The binder covers a mostly helical surface of a YciI family protein from the Acinetobacter calcoaceticus/baumannii complex, where nonpolar side chains lie among glutamates and glutamines. It is a nanobody (VHH) of 114 residues, numbered sequentially along the chain rather than by an antibody scheme. All structures and outcomes here are model predictions, and none has been checked by experiment.

Target sequence: MYVINLTYNKPMSEVNALFDVHIEWVQKYLDNGIFIAAGSKSPRNGGVILTKSIPSEELDQILMEDPYQQVADYLVINVDITLVNEGFSELNRI

Starting nanobody sequence: QVQLQESGGGLVQAGGSLRLSCAASGSFTGPNSMGWYRQAPGKQREFVAISTSSVTYDAGSVKGRFTISRDNAKNTVYLQMNSLEPEDTAVYYCNVFYLKKDYWGQGTQVTVSA

Backbone model:
């Protein structure tokens, strides 16, 4: 599983200007099952995207499509999920 | 360094069309985006359209009326503007994002008369 941390590096006026098209990109990959979940951070200085395991080259191409490339820094964490609560067994080894 | 040259602005009647062009100097050897922003008098600059990798996005206010396209061989981005409305009146700026830097053109005026 990938955990993708976005941190804004531009004023919120610039971030907000791209919000709707960023959400289009997020929704595209939620709909095709590559993204598991996405949300805003608290405090709101960025967001987090959870993805299933895919080849790193494929992930890089997906991230380059994001309009937020202009306004955010990305930190990608690859996690091998091995311990899960029974109610969330679908996260195992995703 | 990237230098940008916009063209294609002007005066047009409501319902009309214009095509903006922006030629970028230099050669891009990695990921980049090219796009258009606009600024009307007394307003903040707003996003219009962007081409990122091989994917395009349009602002909701212009969706279905404006079309962004690129010619990578010429390092040129275009904005086809159809069904123009007086509220589209603004200075239109070309933007390139490359190697974590934004490059901006000087702008081209678009004026849509009722």
């Amino acid at each position: 599983m990938y955990v993708i941390n976005l941190t804004y590096n531009k004023p919120m006026s610039e971030v907000n200007a791209l919000f709707d098209v960023h959400i289009e990109w997020v929704q595209k990959y939620l709909d095709n099952g590559i993204f598991i979940a996405a949300g805003s951070k608290s405090p709101r200085n960025g967001g987090v995207i959870l993805t299933k395991s895919i080849p790193s080259e494929e992930l890089d191409q997906i991230l380059m499509e994001d309009p937020y490339q202009q306004v955010a820094d990305y930190l990608v964490i690859n996690v091998d999920i091995t311990l899960v609560n029974e109610g969330f067994s679908e996260l195992n080894r995703i | 360094q990237v230098q940008l040259q916009e063209s294609g602005g002007g005066l047009v009647q409501a319902g009309g069309s214009l095509r903006l062009s922006c030629a970028a100097s230099g050669s891009f050897t990695g990921p980049n985006s090219m796009g258009w922003y606009r600024q009307a008098p007394g307003k903040q600059r707003e996003f219009v359209a962007i081409s990122t990798s091989s994917v395009t996005y349009d602002a909701g206010s212009v969706k279905g009326r404006f079309t962004i396209s690129r010619d990578n061989a010429k390092n040129t981005v275009y904005l086809q503007m159809n069904s123009l409305e007086p509220e589209d009146t603004a200075v239109y700026y070309c933007n390139v994002f490359y190697l974590k830097k934004d490059y901006w053109g000087q702008g081209t005026q678009v004026t849509v008369s009722a």

In the starting model, the nanobody's CDR2 lies against target Val21, Trp25, Glu65 and Pro67, its CDR1 reaches Met64, and its CDR3 meets Gln69 and Gln70. The framework also takes part: Phe47 rests on target Ala17, Leu18 and Val21, Tyr37 hydrogen bonds to Gln70, and Lys63 forms a salt bridge with Glu24. Each round applies a mutation to the running best, initially the starting design, and compares the two.

Round 1 tests D102L in CDR3, where the aspartate only grazes target Lys10 and Gln70. With this mutation, the predicted association seems to hold. The leucine packs against Gln70, but exchanging a marginal charge for a little nonpolar contact apparently brings no net gain, and the mutation is not kept.

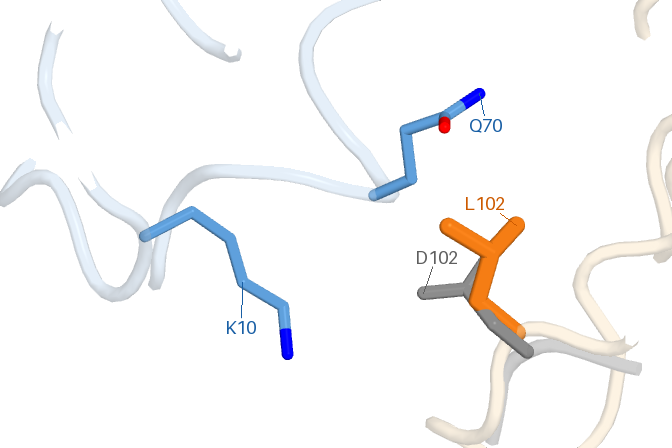
D102L near target Lys10 and Gln70, with the old side chain in gray, the new one in orange and target residues in blue. Here and below, any dashes link polar atoms that lie close in one sampled model; only those that persist from model to model count as bonds in the text.

Round 2 introduces S33P in CDR1, at a serine in faint contact with target Gln70. The substitution is predicted to reduce affinity sharply and is dropped. The complex can no longer be modelled with confidence. So faint a contact hardly accounts for this, and proline more likely disturbs the local backbone by restricting its angles and removing an amide hydrogen.

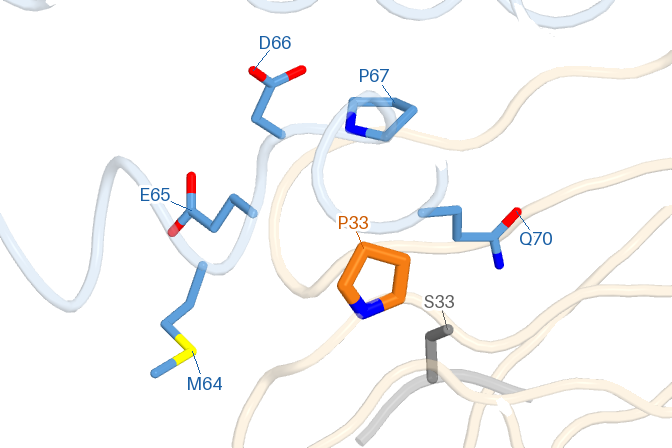
S33P beside target Met64, Glu65, Asp66, Pro67 and Gln70.

Round 3 makes Y57K in CDR2. The tyrosine packs against target Val21, Trp25 and Pro67 and hydrogen bonds to the backbone of Glu65. Predicted binding is severely impaired, so the tyrosine stays. No reliable binding pose emerges, probably because a flexible, charged chain cannot replace a flat ring on this largely nonpolar patch, even with acidic residues nearby.

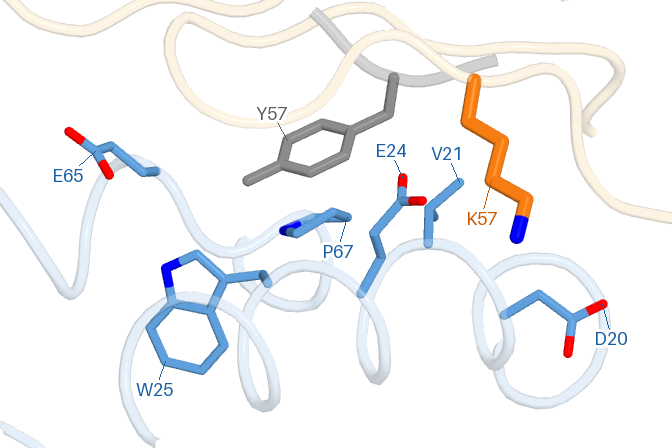
Y57K among target Asp20, Val21, Glu24, Trp25, Glu65 and Pro67.

Round 4 returns to the nanobody's Ser33, at the fringe of target Gln70, with S33Y. In the prediction, this mutant looks level with the running best and is not adopted. The tyrosine hydrogen bonds to the backbone of target Met64 and Asp66 and packs against Met64, Gln69 and Gln70, while the nanobody's Asp102 gains a hydrogen bond to Gln70. The contacts do not explain the lack of benefit, although the cost of stripping water from polar groups may offset them.

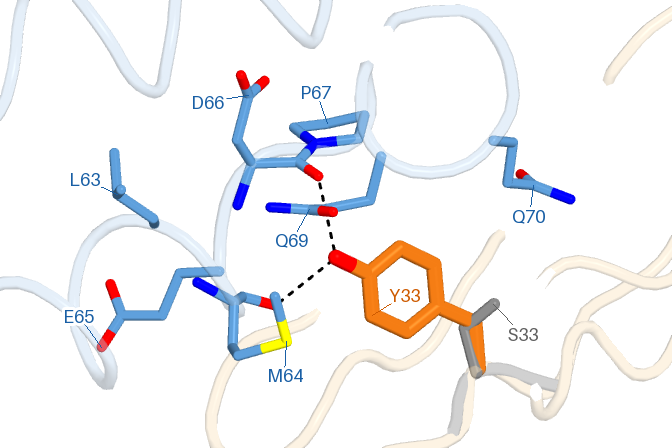
S33Y with target Leu63, Met64, Glu65, Asp66, Pro67, Gln69 and Gln70.

Round 5 evaluates T52I in CDR2, where the threonine rests on target Glu65 and hydrogen bonds to its backbone. This binder is predicted to bind far more strongly and becomes the running best. The isoleucine packs against target Met64 and Gln69, and the neighboring Ser53 of the nanobody now lies against Glu65. A larger nonpolar side chain seems to be worth more here than the lost hydrogen bond.

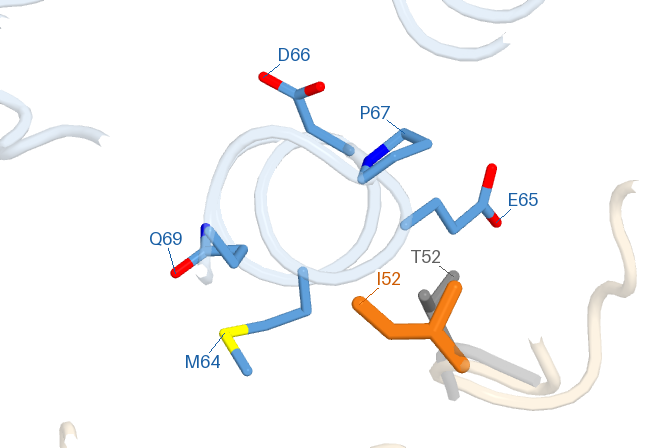
T52I beside target Met64, Glu65, Asp66, Pro67 and Gln69.

Round 6 applies S53P to that CDR2 serine, which in the running best contacts target Met64 and Glu65. Computed affinity worsens, and the mutation is discarded. The proline makes no stable contact with the target, and the nanobody's Ile52 loses its packing on Gln69. The rigid ring may reshape the loop enough to displace both positions.

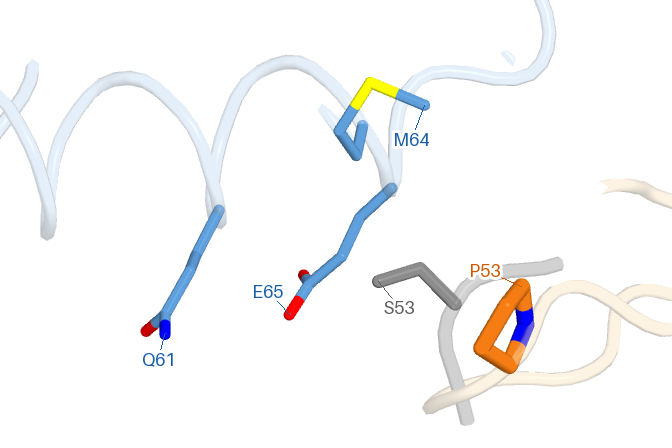
S53P near target Gln61, Met64 and Glu65.

Round 7 places an aromatic ring at the same site with S53Y, replacing the serine that sits against target Met64 and Glu65. The modelled association seems to deteriorate, so the serine remains. Tyrosine still reaches Met64 but not Glu65, which suggests that the bulky ring cannot settle where the small side chain does.

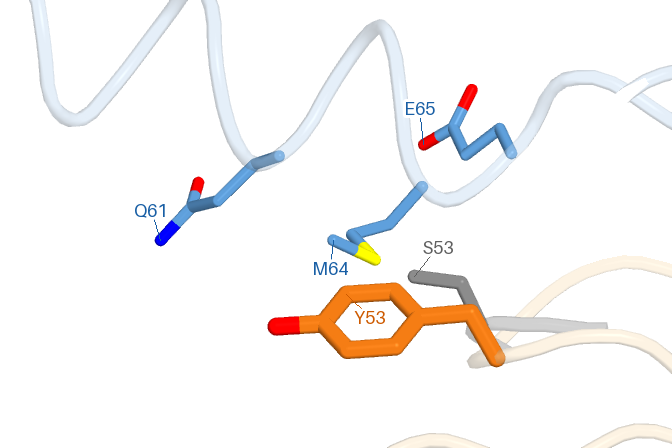
S53Y alongside target Gln61, Met64 and Glu65.

Round 8 tests S53D, again altering the serine that touches target Met64 and Glu65. The substitution is expected to reduce affinity and is set aside. The aspartate finds no lasting contact, and the nanobody's Ile52 shifts from target Gln69 to Pro67. Repulsion from Glu65 may contribute, but uncharged replacements also fare worse, so charge is unlikely to be the whole cause.

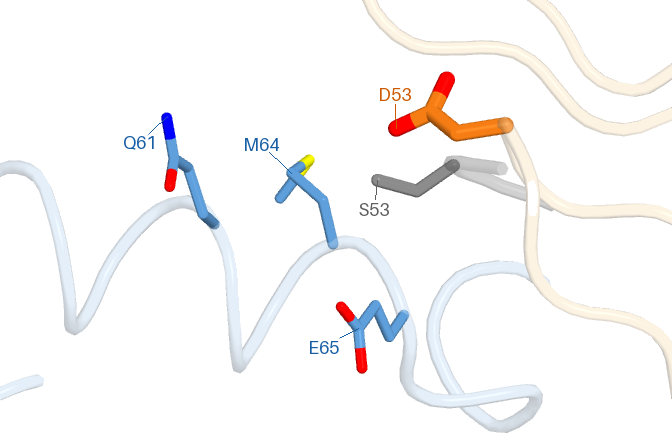
S53D with target Gln61, Met64 and Glu65.

Round 9 puts aspartate's neutral counterpart in place of the serine on target Met64 and Glu65, giving S53N. Predicted binding is impaired, and the running best stands. The asparagine hydrogen bonds to target Gln61 instead. In the nanobody, Ile52 again trades Gln69 for Pro67, and Tyr57 loses a contact it has with Glu24 in the running best. The new bond apparently does not repay this disturbance of CDR2.

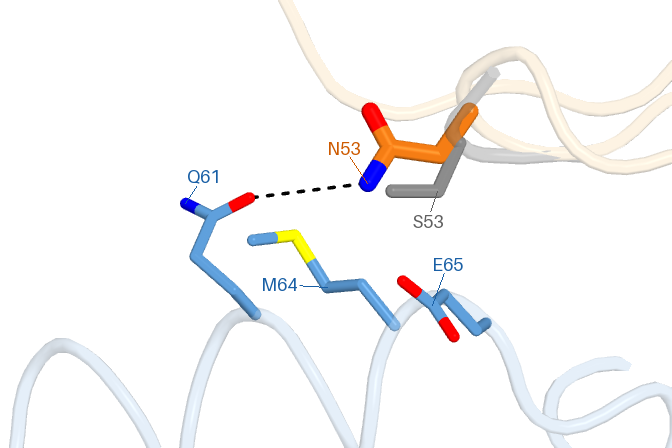
S53N beside target Gln61, Met64 and Glu65.

Round 10 introduces Y57L at the tyrosine that covers target Val21, Glu24, Trp25 and Pro67 and bonds to the Glu65 backbone. The mutant looks like a large step backward in the prediction and is rejected. Its placement on the target is uncertain. Nonpolar character alone seems insufficient, since leucine offers neither the broad ring nor the hydroxyl.

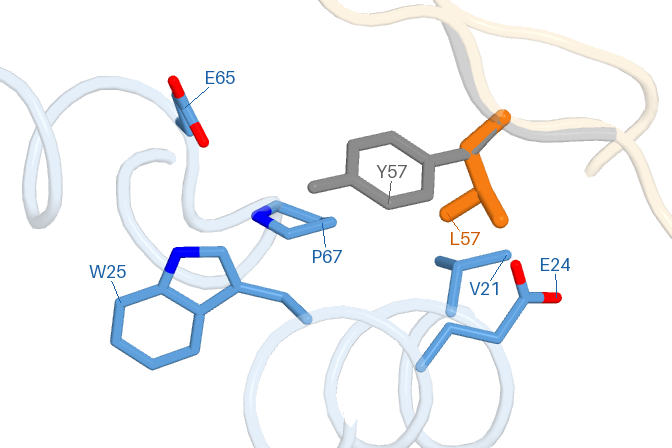
Y57L laid onto the earlier design's pose, with target Val21, Glu24, Trp25, Glu65 and Pro67.

Round 11 evaluates I50L in CDR2, where the isoleucine just brushes target Gln70. This binder is expected to bind more strongly than the running best and replaces it, carrying I50L/T52I forward. The leucine packs against target Pro67, although the nanobody's Asn95 loses its hydrogen bond to Gln70. Moving the side-chain branch farther from the backbone probably lets the residue fit against the proline ring.

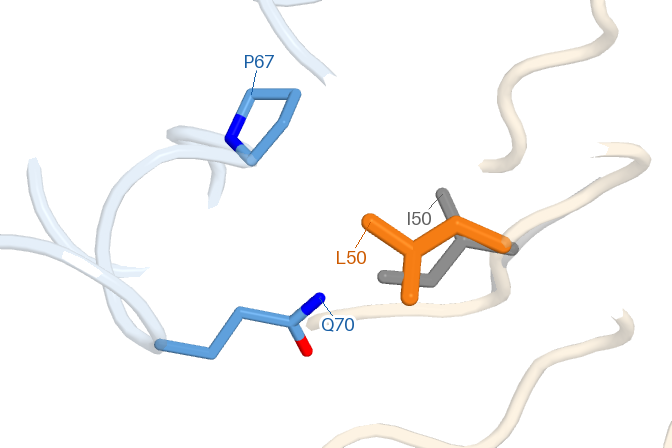
I50L near target Pro67 and Gln70.

Round 12 repeats D102L on this new background, where the CDR3 aspartate lies close to the like charge of target Glu14. Computed affinity is maintained, and the mutation is not retained. The leucine only skims Glu14 and Gln70. Removing the apparent repulsion brings no clear benefit, perhaps because this edge of the interface is exposed to water, which screens charges.

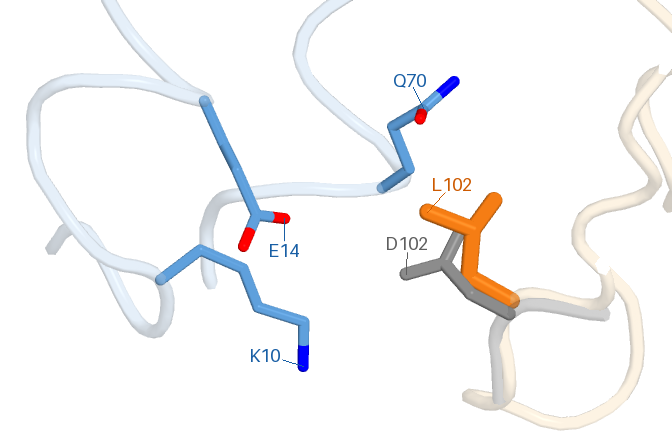
D102L with target Lys10, Glu14 and Gln70.

Round 13 makes F97N in CDR3, where the phenylalanine lies across target Gln69 and Gln70. The predicted association seems to hold, and the running best is unchanged. The asparagine contacts only Gln70, but the nanobody's Lys100 forms hydrogen bonds to the side chain and backbone of Gln69 and to the backbone of Ala72. These polar contacts may compensate for the missing ring.

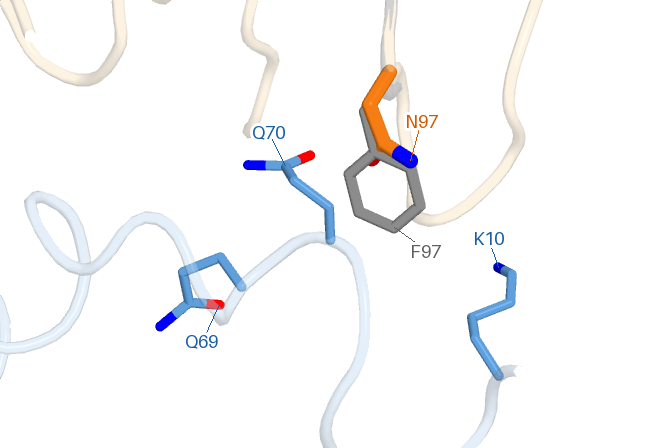
F97N beside target Lys10, Gln69 and Gln70.

Round 14 tests S53I, putting a branched nonpolar residue in place of the serine that contacts target Met64 and Glu65. The substitution is predicted to reduce affinity and is not kept. The new isoleucine touches only Met64, while the nanobody's Ile52 moves from Gln69 to Glu65. Every replacement tried at position 53 is larger than serine and loses that position's contact with Glu65, which points to a tight fit.

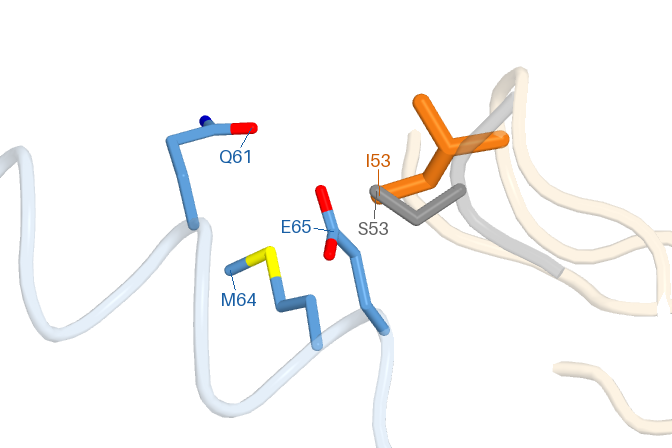
S53I near target Gln61, Met64 and Glu65.

Round 15 applies Y57I to the tyrosine that spans target Val21, Glu24, Trp25 and Pro67 and bonds to the Glu65 backbone. Modelled binding is heavily impaired, and the tyrosine is retained. The model finds no dependable arrangement of the two proteins. Like leucine, isoleucine is probably too short to span the patch, and its side chain cannot hydrogen bond.

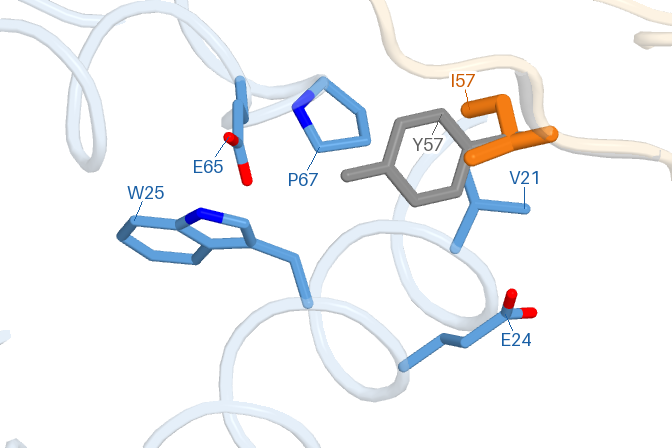
Y57I laid onto the earlier design's pose, with target Val21, Glu24, Trp25, Glu65 and Pro67.

Round 16 introduces L50M at the CDR2 leucine resting on target Pro67. In the prediction, the mutant looks about as good as the running best, which keeps its leucine. Methionine preserves the packing on Pro67. Both residues are nonpolar and, unlike the original isoleucine, unbranched at the beta carbon, which may be what this site favors.

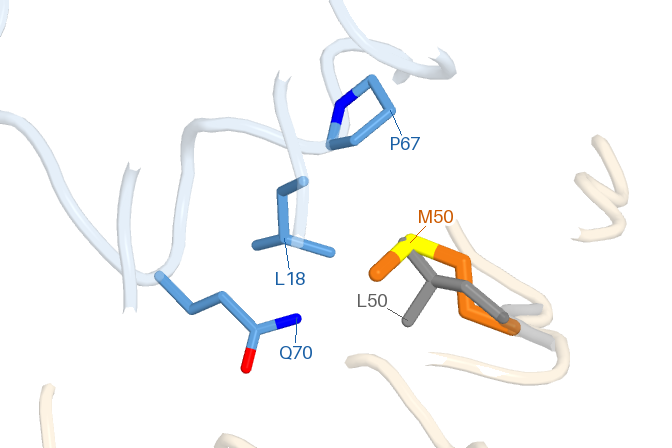
L50M with target Leu18, Pro67 and Gln70.

Round 17 evaluates I52S, altering the CDR2 isoleucine that now packs against target Gln69. This binder is predicted to bind much more weakly than the running best and is discarded. The serine hydrogen bonds to the backbone of target Met64 but loses the packing on Gln69. Threonine and serine both make a backbone hydrogen bond here and both trail isoleucine widely, suggesting that nonpolar bulk matters more.

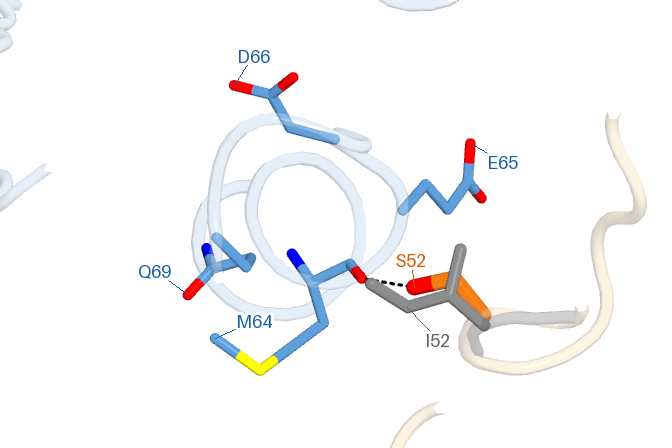
I52S beside target Met64, Glu65, Asp66 and Gln69.

Round 18 makes D58Y in CDR2, where the aspartate has only glancing contact with target Val21. Computed affinity improves, and the mutant becomes the running best. The tyrosine is just as marginal against Val21, so direct contacts do not explain the gain. Removing a negative charge near an acidic surface, or steadying the nanobody's adjacent Tyr57, might contribute.

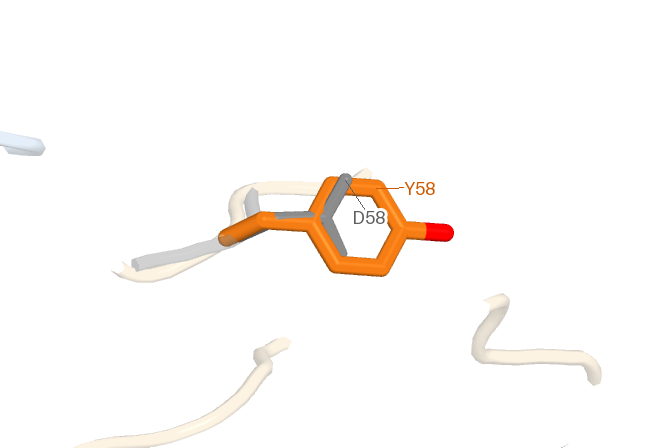
D58Y, with no target residue close enough to be drawn.

Round 19 tests Y57S, replacing the tyrosine that packs against target Val21, Glu24, Trp25 and Pro67 and bonds to the Glu65 backbone. The predicted association seems to deteriorate greatly, and the mutation is rejected. No trustworthy pose is obtained. Serine keeps a hydroxyl, but without the ring it presumably neither fills the patch nor reaches the target backbone.

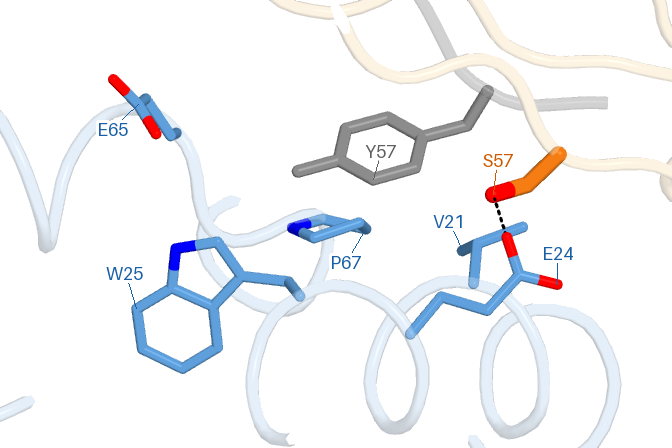
Y57S laid onto the earlier design's pose, with target Val21, Glu24, Trp25, Glu65 and Pro67.

The best design overall is I50L/T52I/D58Y. It is predicted to bind far better than the starting nanobody, and its interface is modelled with confidence.

Final nanobody sequence: QVQLQESGGGLVQAGGSLRLSCAASGSFTGPNSMGWYRQAPGKQREFVALSISSVTYYAGSVKGRFTISRDNAKNTVYLQMNSLEPEDTAVYYCNVFYLKKDYWGQGTQVTVSA

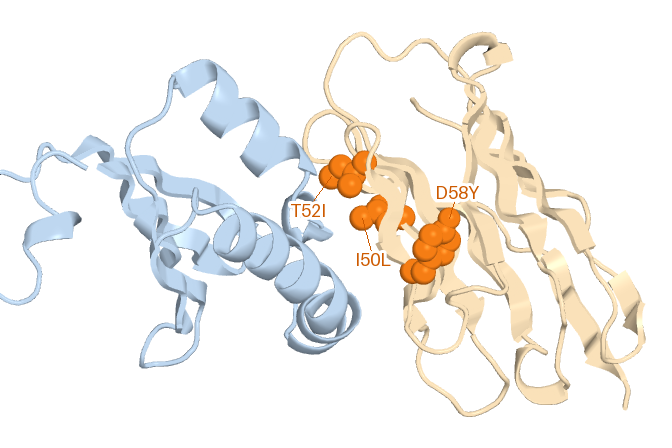
The final complex, with the target in pale blue, the binder in pale orange and the side chains that differ from the start as orange spheres.

For this target, the predictions favor an interface built around CDR2. The binder's Tyr57 appears to be the anchor, covering target Val21, Glu24, Trp25 and Pro67 and bonding to the Glu65 backbone, although other aromatic residues are untested there. Position 52 does best with the nonpolar bulk of isoleucine against target Gln69, position 50 with leucine or methionine against Pro67, and position 53 with a small serine against Met64 and Glu65. Tyrosine is preferred to aspartate at position 58, for reasons that remain unclear.

Around this core, the final model keeps the binder's Phe47 on target Leu18 and Val21, Pro31 on Met64, Val55 on Glu65 and Lys63 paired with Glu24, none of which is probed by mutation. CDR3 seems more permissive. It tolerates asparagine at 97 and leucine at 102 on earlier backgrounds, though its Asp102 forms a salt bridge with target Lys10 in the final model. The predictions argue against replacing the binder's Tyr57 with nonaromatic residues, placing small polar residues at 52, enlarging Ser53 or putting proline at 33. They also give no reason to pursue hydrogen bonds at the expense of close packing in CDR2.